What a zinc-binding domain asks of a nanobody

The target is a reverse transcriptase zinc-binding domain-containing protein from Camelineae, and the binder is a nanobody.

Target sequence: MMKWIGGATGTCVLCDNNIETRDHLFFSCPFVSEIWAVIAKGIFKDKYSTDWSQLLDHVSNANQTQLESYLSRSAFQATVYTIWGERNGRRHGEEPHSTTLLTTWIDKHIRNKISTIRRMGDRRYDEAYQAWLISRT
Starting nanobody: QVQLVEYGGGSVQAGGYLRLSCVASGSIFGNSLNGWYRQAPGKERELVASILFGDGTDYADSVKGRFTISRDNAKNTVYLQMNSLKPEDTAVYYCAALDLFNGFKDYWGQGTQVTVSS

Here is the predicted structure of the unmutated complex.
């Protein structure tokens, strides 16, 4: 079987229970799916899935508003980046972080990104901060 | 159809350096996980270095501190700077990219030979 581009063929270091694959890591892994549910359910609502390939069809839909596209892509990118960092850290013996802490880091990253765009004067995203706060339940 | 092409392979003496380039025929690197892999004769292909979104880097333990992966989005190019080369670094080096926004579609280059002599 071909190794995926992430390079691991062994047990997932995040859940210690399944073989690491790209689909496992994004986002069906029990550890990852706990984080993804908190970040993404408020964004995707009844379209929420742990299968990013399914979600990607919705994100690419021409009927999605600019705000919806921004929030969904930001949630995906921040979550993937944070999970990748944690996975790599654990593979190198670094102290593992909880799902709660990682979720907090993702939330903070997105809030900071939105605040930066607002300060740069892009008024198309003036509502993004409020929409993000509303999606955090 | 996106193609990846590796450049910069060759022969060098131990302690030397090489810089590999991976050029994409299309603009795919902005939302991708990029990696350099190597395969020595009789061995399995192994991940050498990866870069996510331009700055999320990781390295195999055997090359950490010696190799540096980087990306230039304007040139559609991913680099691998290889310093302090050792004979055990001898392998065919492959560039790869995983497009996170296109169903995890992956792309592989044809490979470039790196040979390090003692």
């Amino acid at each position: 079987m071909m190794k995926w581009i992430g390079g691991a063929t062994g047990t997932c270091v995040l859940c210690d229970n399944n073989i690491e694959t790209r689909d496992h890591l994004f986002f069906s892994c029990p550890f990852v799916s706990e984080i993804w549910a908190v970040i993404a359910k408020g964004i995707f609502k009844d379209k929420y899935s742990t299968d990013w390939s399914q979600l990607l069809d919705h994100v690419s839909n021409a009927n999605q508003t600019q705000l919806e596209s921004y929030l969904s892509r930001s949630a995906f990118q921040a979550t993937v980046y944070t999970i990748w960092g944690e996975r790599n850290g654990r593979r190198h013996g670094e102290e593992p972080h909880s799902t709660t802490l990682l979720t907090t880091w993702i939330d903070k990253h997105i809030r900071n990104k939105i605040s930066t765009i607002r300060r740069m004067g892009d008024r198309r995203y003036d509502e993004a901060y409020q929409a993000w706060l509303i999606s955090r339940t | 159809q996106v193609q990846l092409v590796e450049y910069g392979g060759g022969s060098v003496q131990a302690g030397g350096y090489l810089r590999l380039s991976c050029v994409a025929s299309g603009s795919i690197f902005g939302n991708s996980l990029n990696g350099w892999y190597r395969q020595a004769p009789g061995k399995e292909r192994e991940l050498v270095a990866s870069i996510l979104f331009g700055d999320g880097t990781d390295y195999a333990d055997s090359v950490k501190g010696r190799f540096t992966i980087s990306r230039d989005n304007a040139k559609n190019t991913v680099y691998l700077q290889m310093n302090s080369l050792k004979p055990e670094d001898t392998a065919v080096y492959y560039c790869a990219a995983l497009d996170l926004f296109n169903g995890f579609k992956d792309y592989w280059g044809q490979g470039t030979q790196v040979t390090v002599s003692s």

Every structure and every outcome below is a model's computed opinion of the interface, and nothing here was measured at the bench. Residues are numbered sequentially along each chain as shown.

The first variant carried three replacements: leucine 52 to phenylalanine in CDR2, and leucine 100 to phenylalanine and glycine 103 to asparagine in CDR3. Leu52 had rested against target Val80, Tyr81 and Trp84. Leu100 had touched Phe76 while its backbone hydrogen-bonded to Trp52, and Gly103 had only grazed Ser53 and Leu56. With all three adopted, the target was predicted to be held more weakly, so the starting design remained the incumbent. The model gave no dependable placement for the new side chains. Added bulk at one or more of these positions may have crowded the interface, but the trial cannot say which.

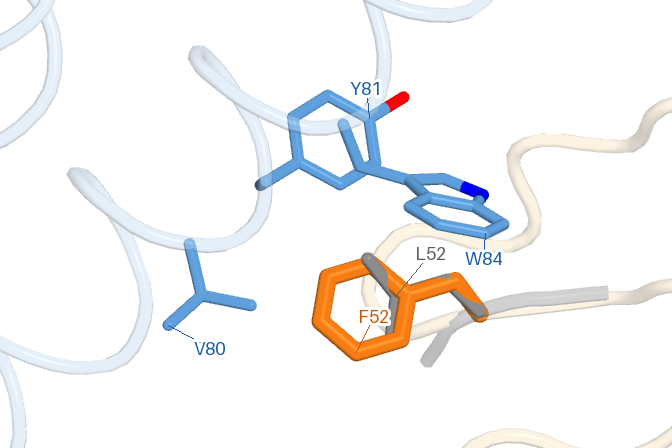
Leucine 52 to phenylalanine, laid onto the earlier design's pose, near target Val80, Tyr81 and Trp84; the old side chain is gray, the new one orange and the target blue. Each close-up shows one of several predicted models, with close polar atoms joined by dashes; only those that persist from model to model count as bonds in the text.

Another variant combined leucine 33 to isoleucine in CDR1 with leucine 100 to isoleucine and glycine 103 to leucine in CDR3. Leu33 had sat against target Ile5 and Trp84; Leu100 and Gly103 had the contacts already described. Carrying these replacements, the binder was predicted to bind worse than the incumbent, which stayed in place. The new contacts could not be read with confidence. Isoleucine is as greasy as leucine, so a difference in shape, or the bulk added at 103, may be to blame.

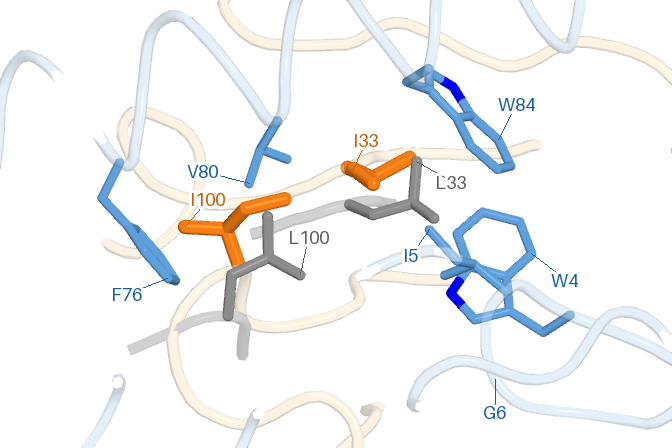
Leucine 33 to isoleucine and leucine 100 to isoleucine, with target Trp4, Ile5, Gly6, Phe76, Val80 and Trp84.

Then came leucine 33 to tyrosine, together with leucine 52 to asparagine and phenylalanine 53 to tyrosine in CDR2. Phe53 had lain against target Gln77, Val80 and Tyr81, beside the patch covered by Leu52. The set was judged a likely setback, and the incumbent was kept. No new contact was reliable. Asparagine is polar and would probably be a poor substitute for leucine against Val80 and Trp84, though the other two replacements may share the blame.

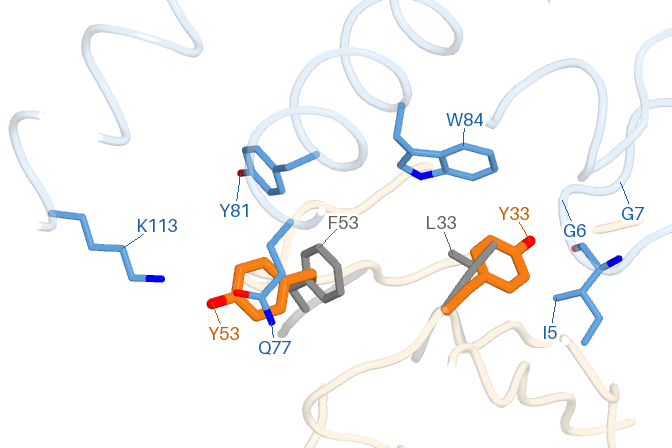
Leucine 33 to tyrosine and phenylalanine 53 to tyrosine, laid onto the earlier design's pose, near target Ile5, Gln77, Tyr81 and Trp84.

A single replacement followed in CDR3: leucine 98 to phenylalanine. Leu98 had nestled against target Trp4 and Ile5. With the incumbent as reference, predicted affinity decreased, and the incumbent stood. The model was unsure where the new ring would go; phenylalanine is larger than leucine, and the space here may not accommodate it.

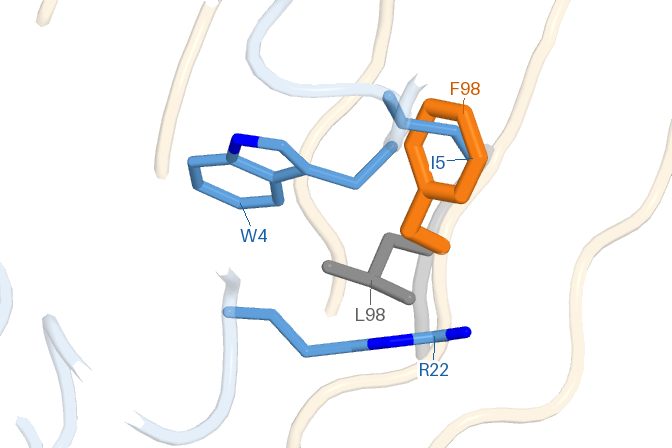
Leucine 98 to phenylalanine, laid onto the earlier design's pose, near target Trp4, Ile5 and Arg22.

Asparagine 102 to aspartate, also in CDR3, was tried alone. Asn102 had made only slight contact with target Leu56. In this binder, the replacement was predicted not to alter binding, and it was not carried forward. Asp102 kept the same slight contact, which suggests that this position contributes little and tolerates a negative charge.

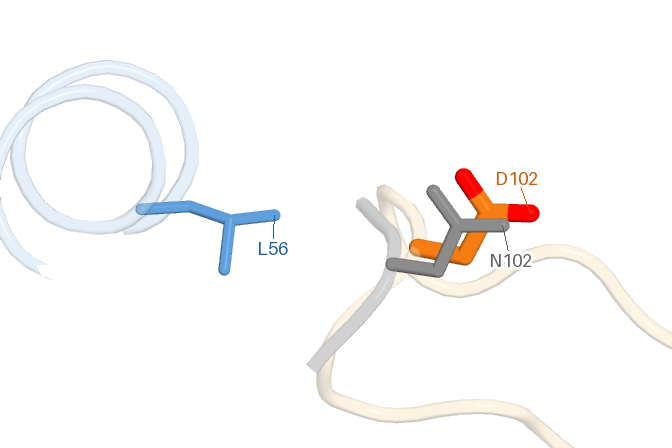
Asparagine 102 to aspartate, beside target Leu56.

The following variant joined leucine 33 to serine, aspartate 58 to valine in CDR2 and phenylalanine 104 to valine in CDR3. Leu33 had its greasy contacts with target Ile5 and Trp84. Asp58 touched Asn88 and hydrogen-bonded to His92, while Phe104 lay against Arg22, Phe26 and Trp52, its backbone hydrogen-bonded to Arg22. The variant appeared, in the model, to bind the target less tightly, leaving the incumbent unchanged. Its contacts were not resolved. Valine's side chain cannot form the hydrogen bond that Asp58 made, which may be part of the loss.

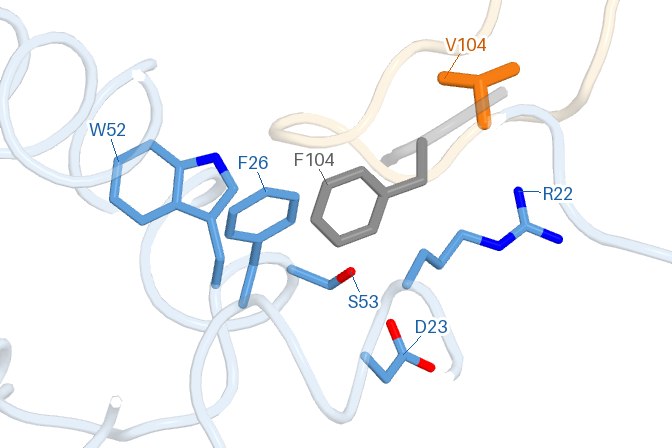
Phenylalanine 104 to valine, laid onto the earlier design's pose, near target Arg22, Asp23, Phe26, Trp52 and Ser53.

Three more replacements were then combined: glycine 56 to isoleucine in CDR2, and phenylalanine 104 to histidine and aspartate 106 to tyrosine in CDR3. Gly56 had lightly met target Tyr81 and Trp84, Phe104 had the contacts just listed, and Asp106 had sat against Ile5. Were these adopted, the target was predicted to be held more weakly, and the incumbent survived. The modelled pose was too uncertain to interpret. Histidine is smaller and more polar than phenylalanine, so it may cover Phe26 and Trp52 less well.

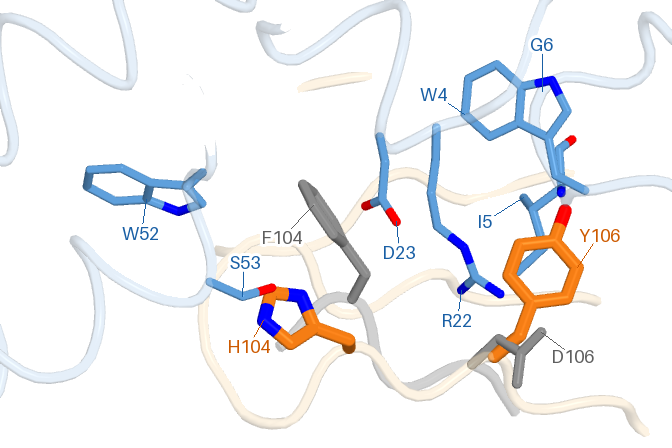
Phenylalanine 104 to histidine and aspartate 106 to tyrosine, laid onto the earlier design's pose, near target Trp4, Ile5, Arg22, Asp23 and Trp52.

The next set was phenylalanine 29 to leucine in CDR1, with leucine 52 to isoleucine and glycine 56 to arginine in CDR2. Phe29 had no steady contact with the target, Leu52 touched Val80, Tyr81 and Trp84, and Gly56 only skimmed Tyr81 and Trp84. Carrying this set, the binder was predicted to bind better than the incumbent, and all three replacements were carried forward. Arg56 now hydrogen-bonded through its side chain to the backbone of target Tyr81 and lay along Tyr81 and Gly85. Asp55 gained a hydrogen bond to Tyr81, while Ile52 kept Tyr81 and Trp84 but, like Phe53, lost Val80. The long, polar arginine probably offered contacts that glycine could not, though the three changes were never separated.

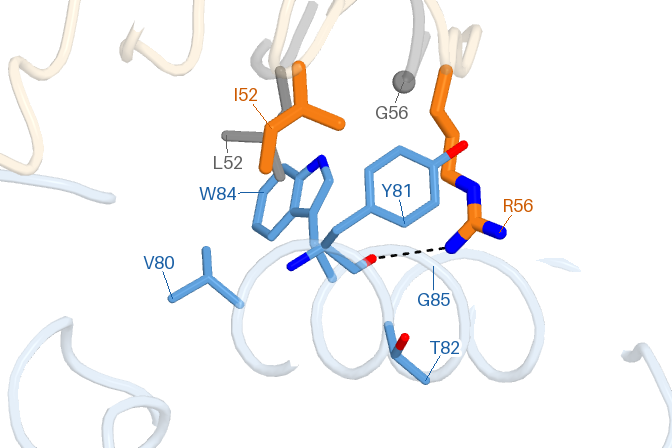
Leucine 52 to isoleucine and glycine 56 to arginine, with target Val80, Tyr81, Thr82, Trp84 and Gly85.

On this new incumbent, three CDR2 neighbors changed together: phenylalanine 53 to asparagine, aspartate 55 to isoleucine and arginine 56 to glutamine. Phe53 now touched target Gln77 and Tyr81, Asp55 hydrogen-bonded to Tyr81, and Arg56 held that residue's backbone. The set was a likely setback, and a large one, so the incumbent stayed. The new contacts were unreadable. Isoleucine's side chain cannot replace Asp55's hydrogen bond, which may account for some of the damage.

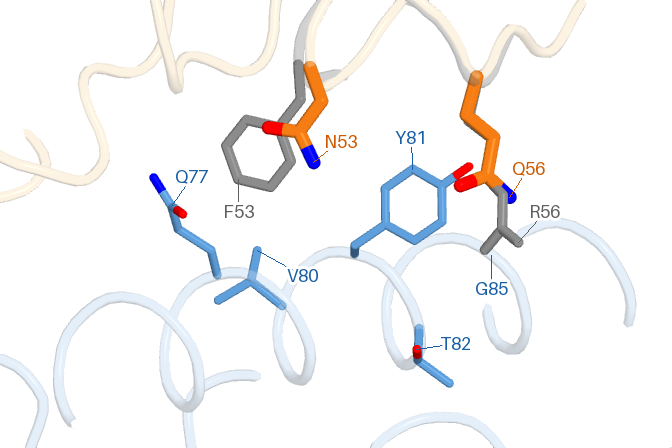
Phenylalanine 53 to asparagine and arginine 56 to glutamine, laid onto the earlier design's pose, near target Gln77, Val80, Tyr81, Thr82 and Gly85.

Isoleucine 52 to valine was tested by itself. Ile52 had rested on target Tyr81 and Trp84. Relative to the incumbent, predicted affinity decreased greatly, and isoleucine was retained. Valine is slightly smaller and may fill the site less well, but with no trustworthy pose, the contacts do not explain so large a drop.

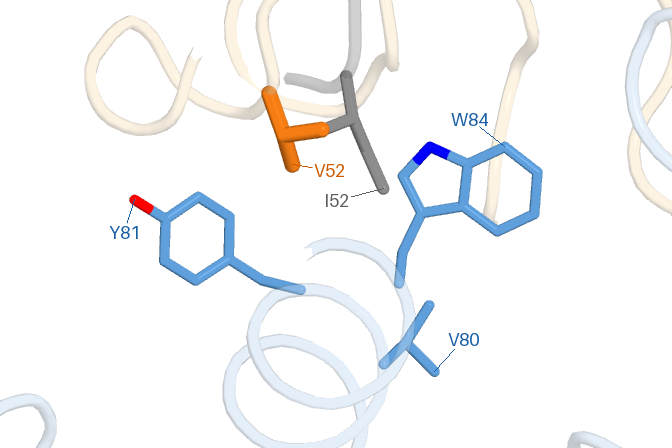
Isoleucine 52 to valine, with target Val80, Tyr81 and Trp84.

Another lone replacement in CDR2 was tyrosine 59 to threonine. Tyr59 had hydrogen-bonded to target His92 through its backbone. The replacement was predicted to reduce binding sharply, and the incumbent held. Threonine has a backbone too, so the known contact does not explain the loss, and the model offered no clear new one.

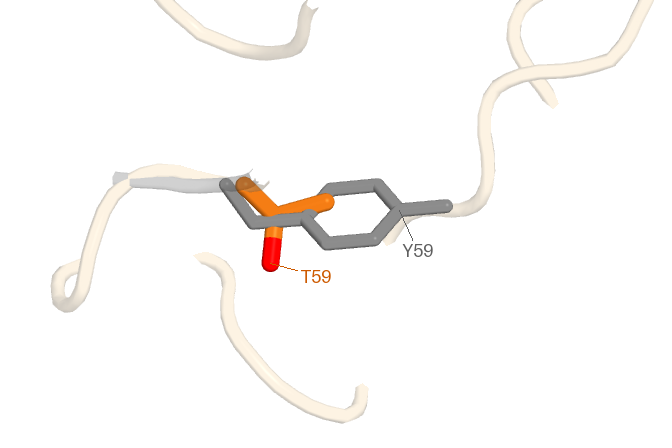
Tyrosine 59 to threonine, laid onto the earlier design's pose, with no target residue close enough to be drawn.

Next, phenylalanine 53 to tyrosine and aspartate 58 to glutamate in CDR2 were joined by glycine 103 to isoleucine in CDR3. Phe53 had touched target Gln77 and Tyr81, Asp58 had met Asn88 and hydrogen-bonded to His92, and Gly103 had brushed Leu56. This variant appeared, by prediction, to bind the target far less tightly, and the incumbent was untouched. Its pose was unclear. Glutamate keeps aspartate's charge but is longer, so it may not fit the same spot; any of the three could be at fault.

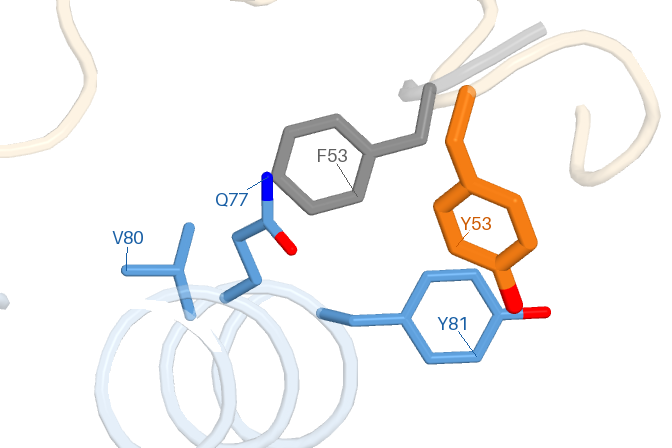
Phenylalanine 53 to tyrosine, laid onto the earlier design's pose, near target Gln77, Val80 and Tyr81.

A further variant held leucine 33 to phenylalanine, with phenylalanine 101 to glutamine and phenylalanine 104 to glutamate in CDR3. Leu33 now sat against target Trp84 alone, Phe101 against Arg73, Phe76 and Gln77, and Phe104 against Arg22, Phe26 and Trp52. If these were adopted, the target was predicted to be held much more weakly, and the incumbent remained. No firm contacts emerged. Polar and charged side chains are probably poor partners for Phe26, Trp52 and Phe76.

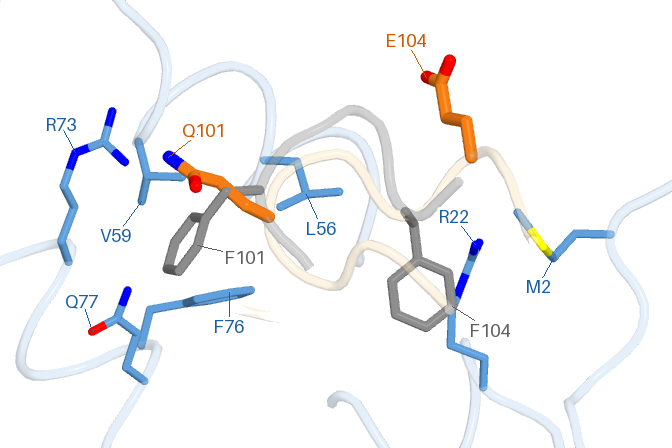
Phenylalanine 101 to glutamine and phenylalanine 104 to glutamate, with target Arg22, Leu56, Arg73, Phe76 and Gln77 among the residues drawn.

Leucine 33 to aspartate, tyrosine 59 to valine and leucine 100 to glutamate made up another set. Leu33 had leaned on target Trp84, Tyr59's backbone had bonded to His92, and Leu100 had come only lightly near Trp52, Leu56, Phe76 and Val80. With them, the binder was predicted to bind far worse than the incumbent, which was kept. The model could not place the new side chains reliably. Two acids set among greasy target residues likely cost binding.

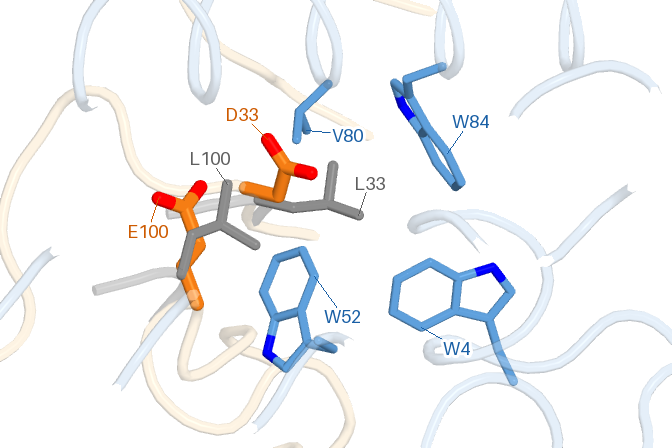
Leucine 33 to aspartate and leucine 100 to glutamate, laid onto the earlier design's pose, near target Trp4, Trp52, Val80 and Trp84.

Then asparagine 31 to valine in CDR1 was paired with phenylalanine 53 to isoleucine and aspartate 55 to glutamate in CDR2. Asn31 had hydrogen-bonded to target Gln77, Phe53 had touched Gln77 and Tyr81, and Asp55 had bonded to Tyr81. The combination was a likely setback, again a large one, and was dropped. The new arrangement was not credible enough to describe. Valine's side chain cannot hydrogen-bond to Gln77, one plausible cause among three changes.

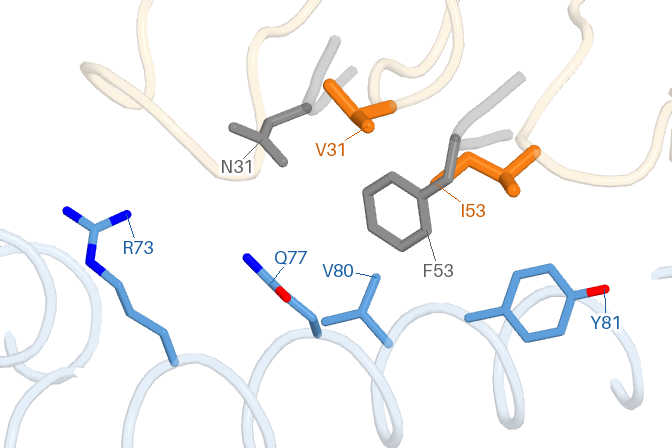
Asparagine 31 to valine and phenylalanine 53 to isoleucine, with target Arg73, Gln77, Val80 and Tyr81.

Leucine 100 to phenylalanine returned, this time alone. In the incumbent, Leu100 made only faint contact with target Trp52, Leu56, Phe76 and Val80. Against that reference, predicted affinity increased greatly, and the replacement was carried forward. Phe100 lay against Phe26, Phe76 and Val80, and its backbone hydrogen-bonded to Trp52. Arg45 gained a backbone bond to Lys3, and Phe53 regained Val80. A larger aromatic side chain probably covers this greasy patch better. The same replacement had been part of the losing first variant, so its companions or the older CDR2 may have masked its value.

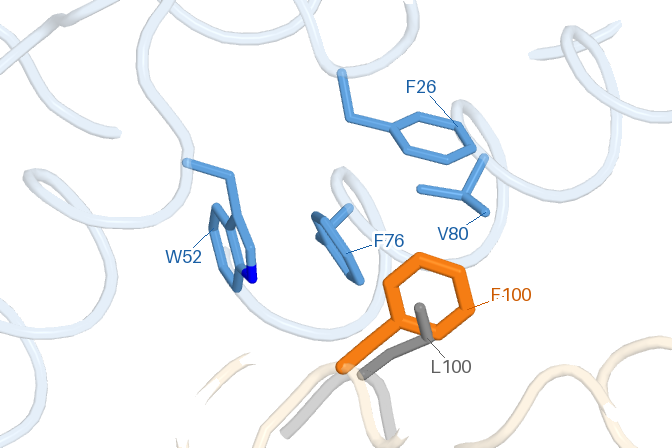
Leucine 100 to phenylalanine, with target Phe26, Trp52, Phe76 and Val80.

Against this incumbent, a CDR3 set brought alanine 97 to proline, phenylalanine 101 to leucine and phenylalanine 104 to isoleucine. Ala97 had just met target Ile5, Phe101 lay on Trp52, Arg73, Phe76 and Gln77, and Phe104 on Arg22, Phe26 and Trp52, with a backbone bond to Arg22. Together they were predicted to reduce binding greatly, and the incumbent stood. No reliable contacts replaced the old ones. Leucine and isoleucine are greasy but not aromatic, which may matter here, while proline may have stiffened the loop.

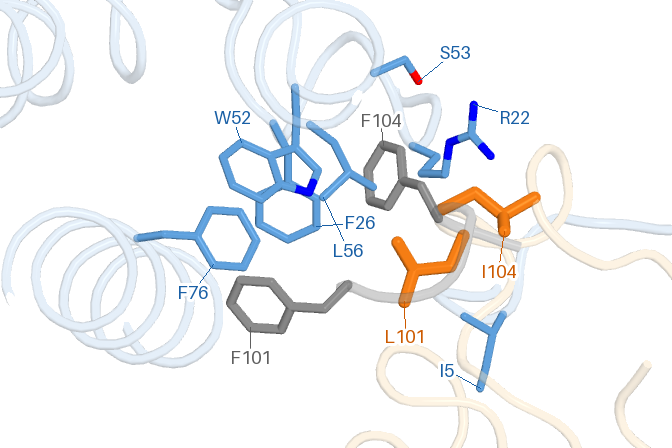
Phenylalanine 101 to leucine and phenylalanine 104 to isoleucine, laid onto the earlier design's pose, near target Arg22, Phe26, Trp52, Leu56 and Phe76.

The overall best design therefore carries leucine 29, isoleucine 52, arginine 56 and phenylalanine 100. It is predicted to bind far better than the start, through an interface modelled with moderate confidence.

Final nanobody: QVQLVEYGGGSVQAGGYLRLSCVASGSILGNSLNGWYRQAPGKERELVASIIFGDRTDYADSVKGRFTISRDNAKNTVYLQMNSLKPEDTAVYYCAALDFFNGFKDYWGQGTQVTVSS

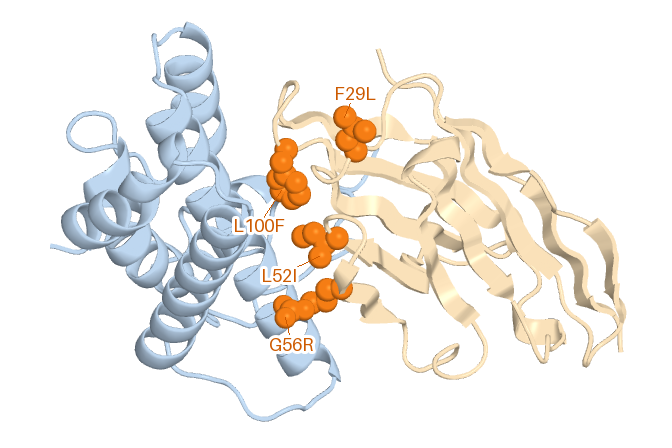
The whole final complex, with the target in pale blue, the binder in pale orange and the side chains that differ from the start as orange spheres.

What does this target want from a binder? In CDR3, the predictions favor aromatic side chains at 100, 101 and 104, facing target Phe26, Trp52 and Phe76. Phenylalanine at 100 has the clearest support, since it won alone. Every replacement of Phe101 or Phe104 lost, though always in company. Leucine is favored at 98, where phenylalanine alone did worse.

In CDR2, they favor isoleucine at 52, against target Tyr81 and Trp84; even valine alone was costly. Phenylalanine at 53, aspartate at 55 and arginine at 56 look worth keeping around Tyr81, although none was tested singly. Near target His92, tyrosine at 59 is favored for reasons the contacts do not reveal, and aspartate at 58 for its likely hydrogen bond. In CDR1, leucine at 33 and asparagine at 31 also look best left alone, with the same caution about combined changes.

The things to avoid, by these predictions, are acids or small polar groups where the binder meets greasy target residues, and added bulk at glycine 103, which appeared only in losing sets. Position 102 seems free to vary, at least between asparagine and aspartate. The framework contacts with target Lys3 and Ile5, from Tyr37, Glu44 and Arg45, were never varied, so their worth remains an open question.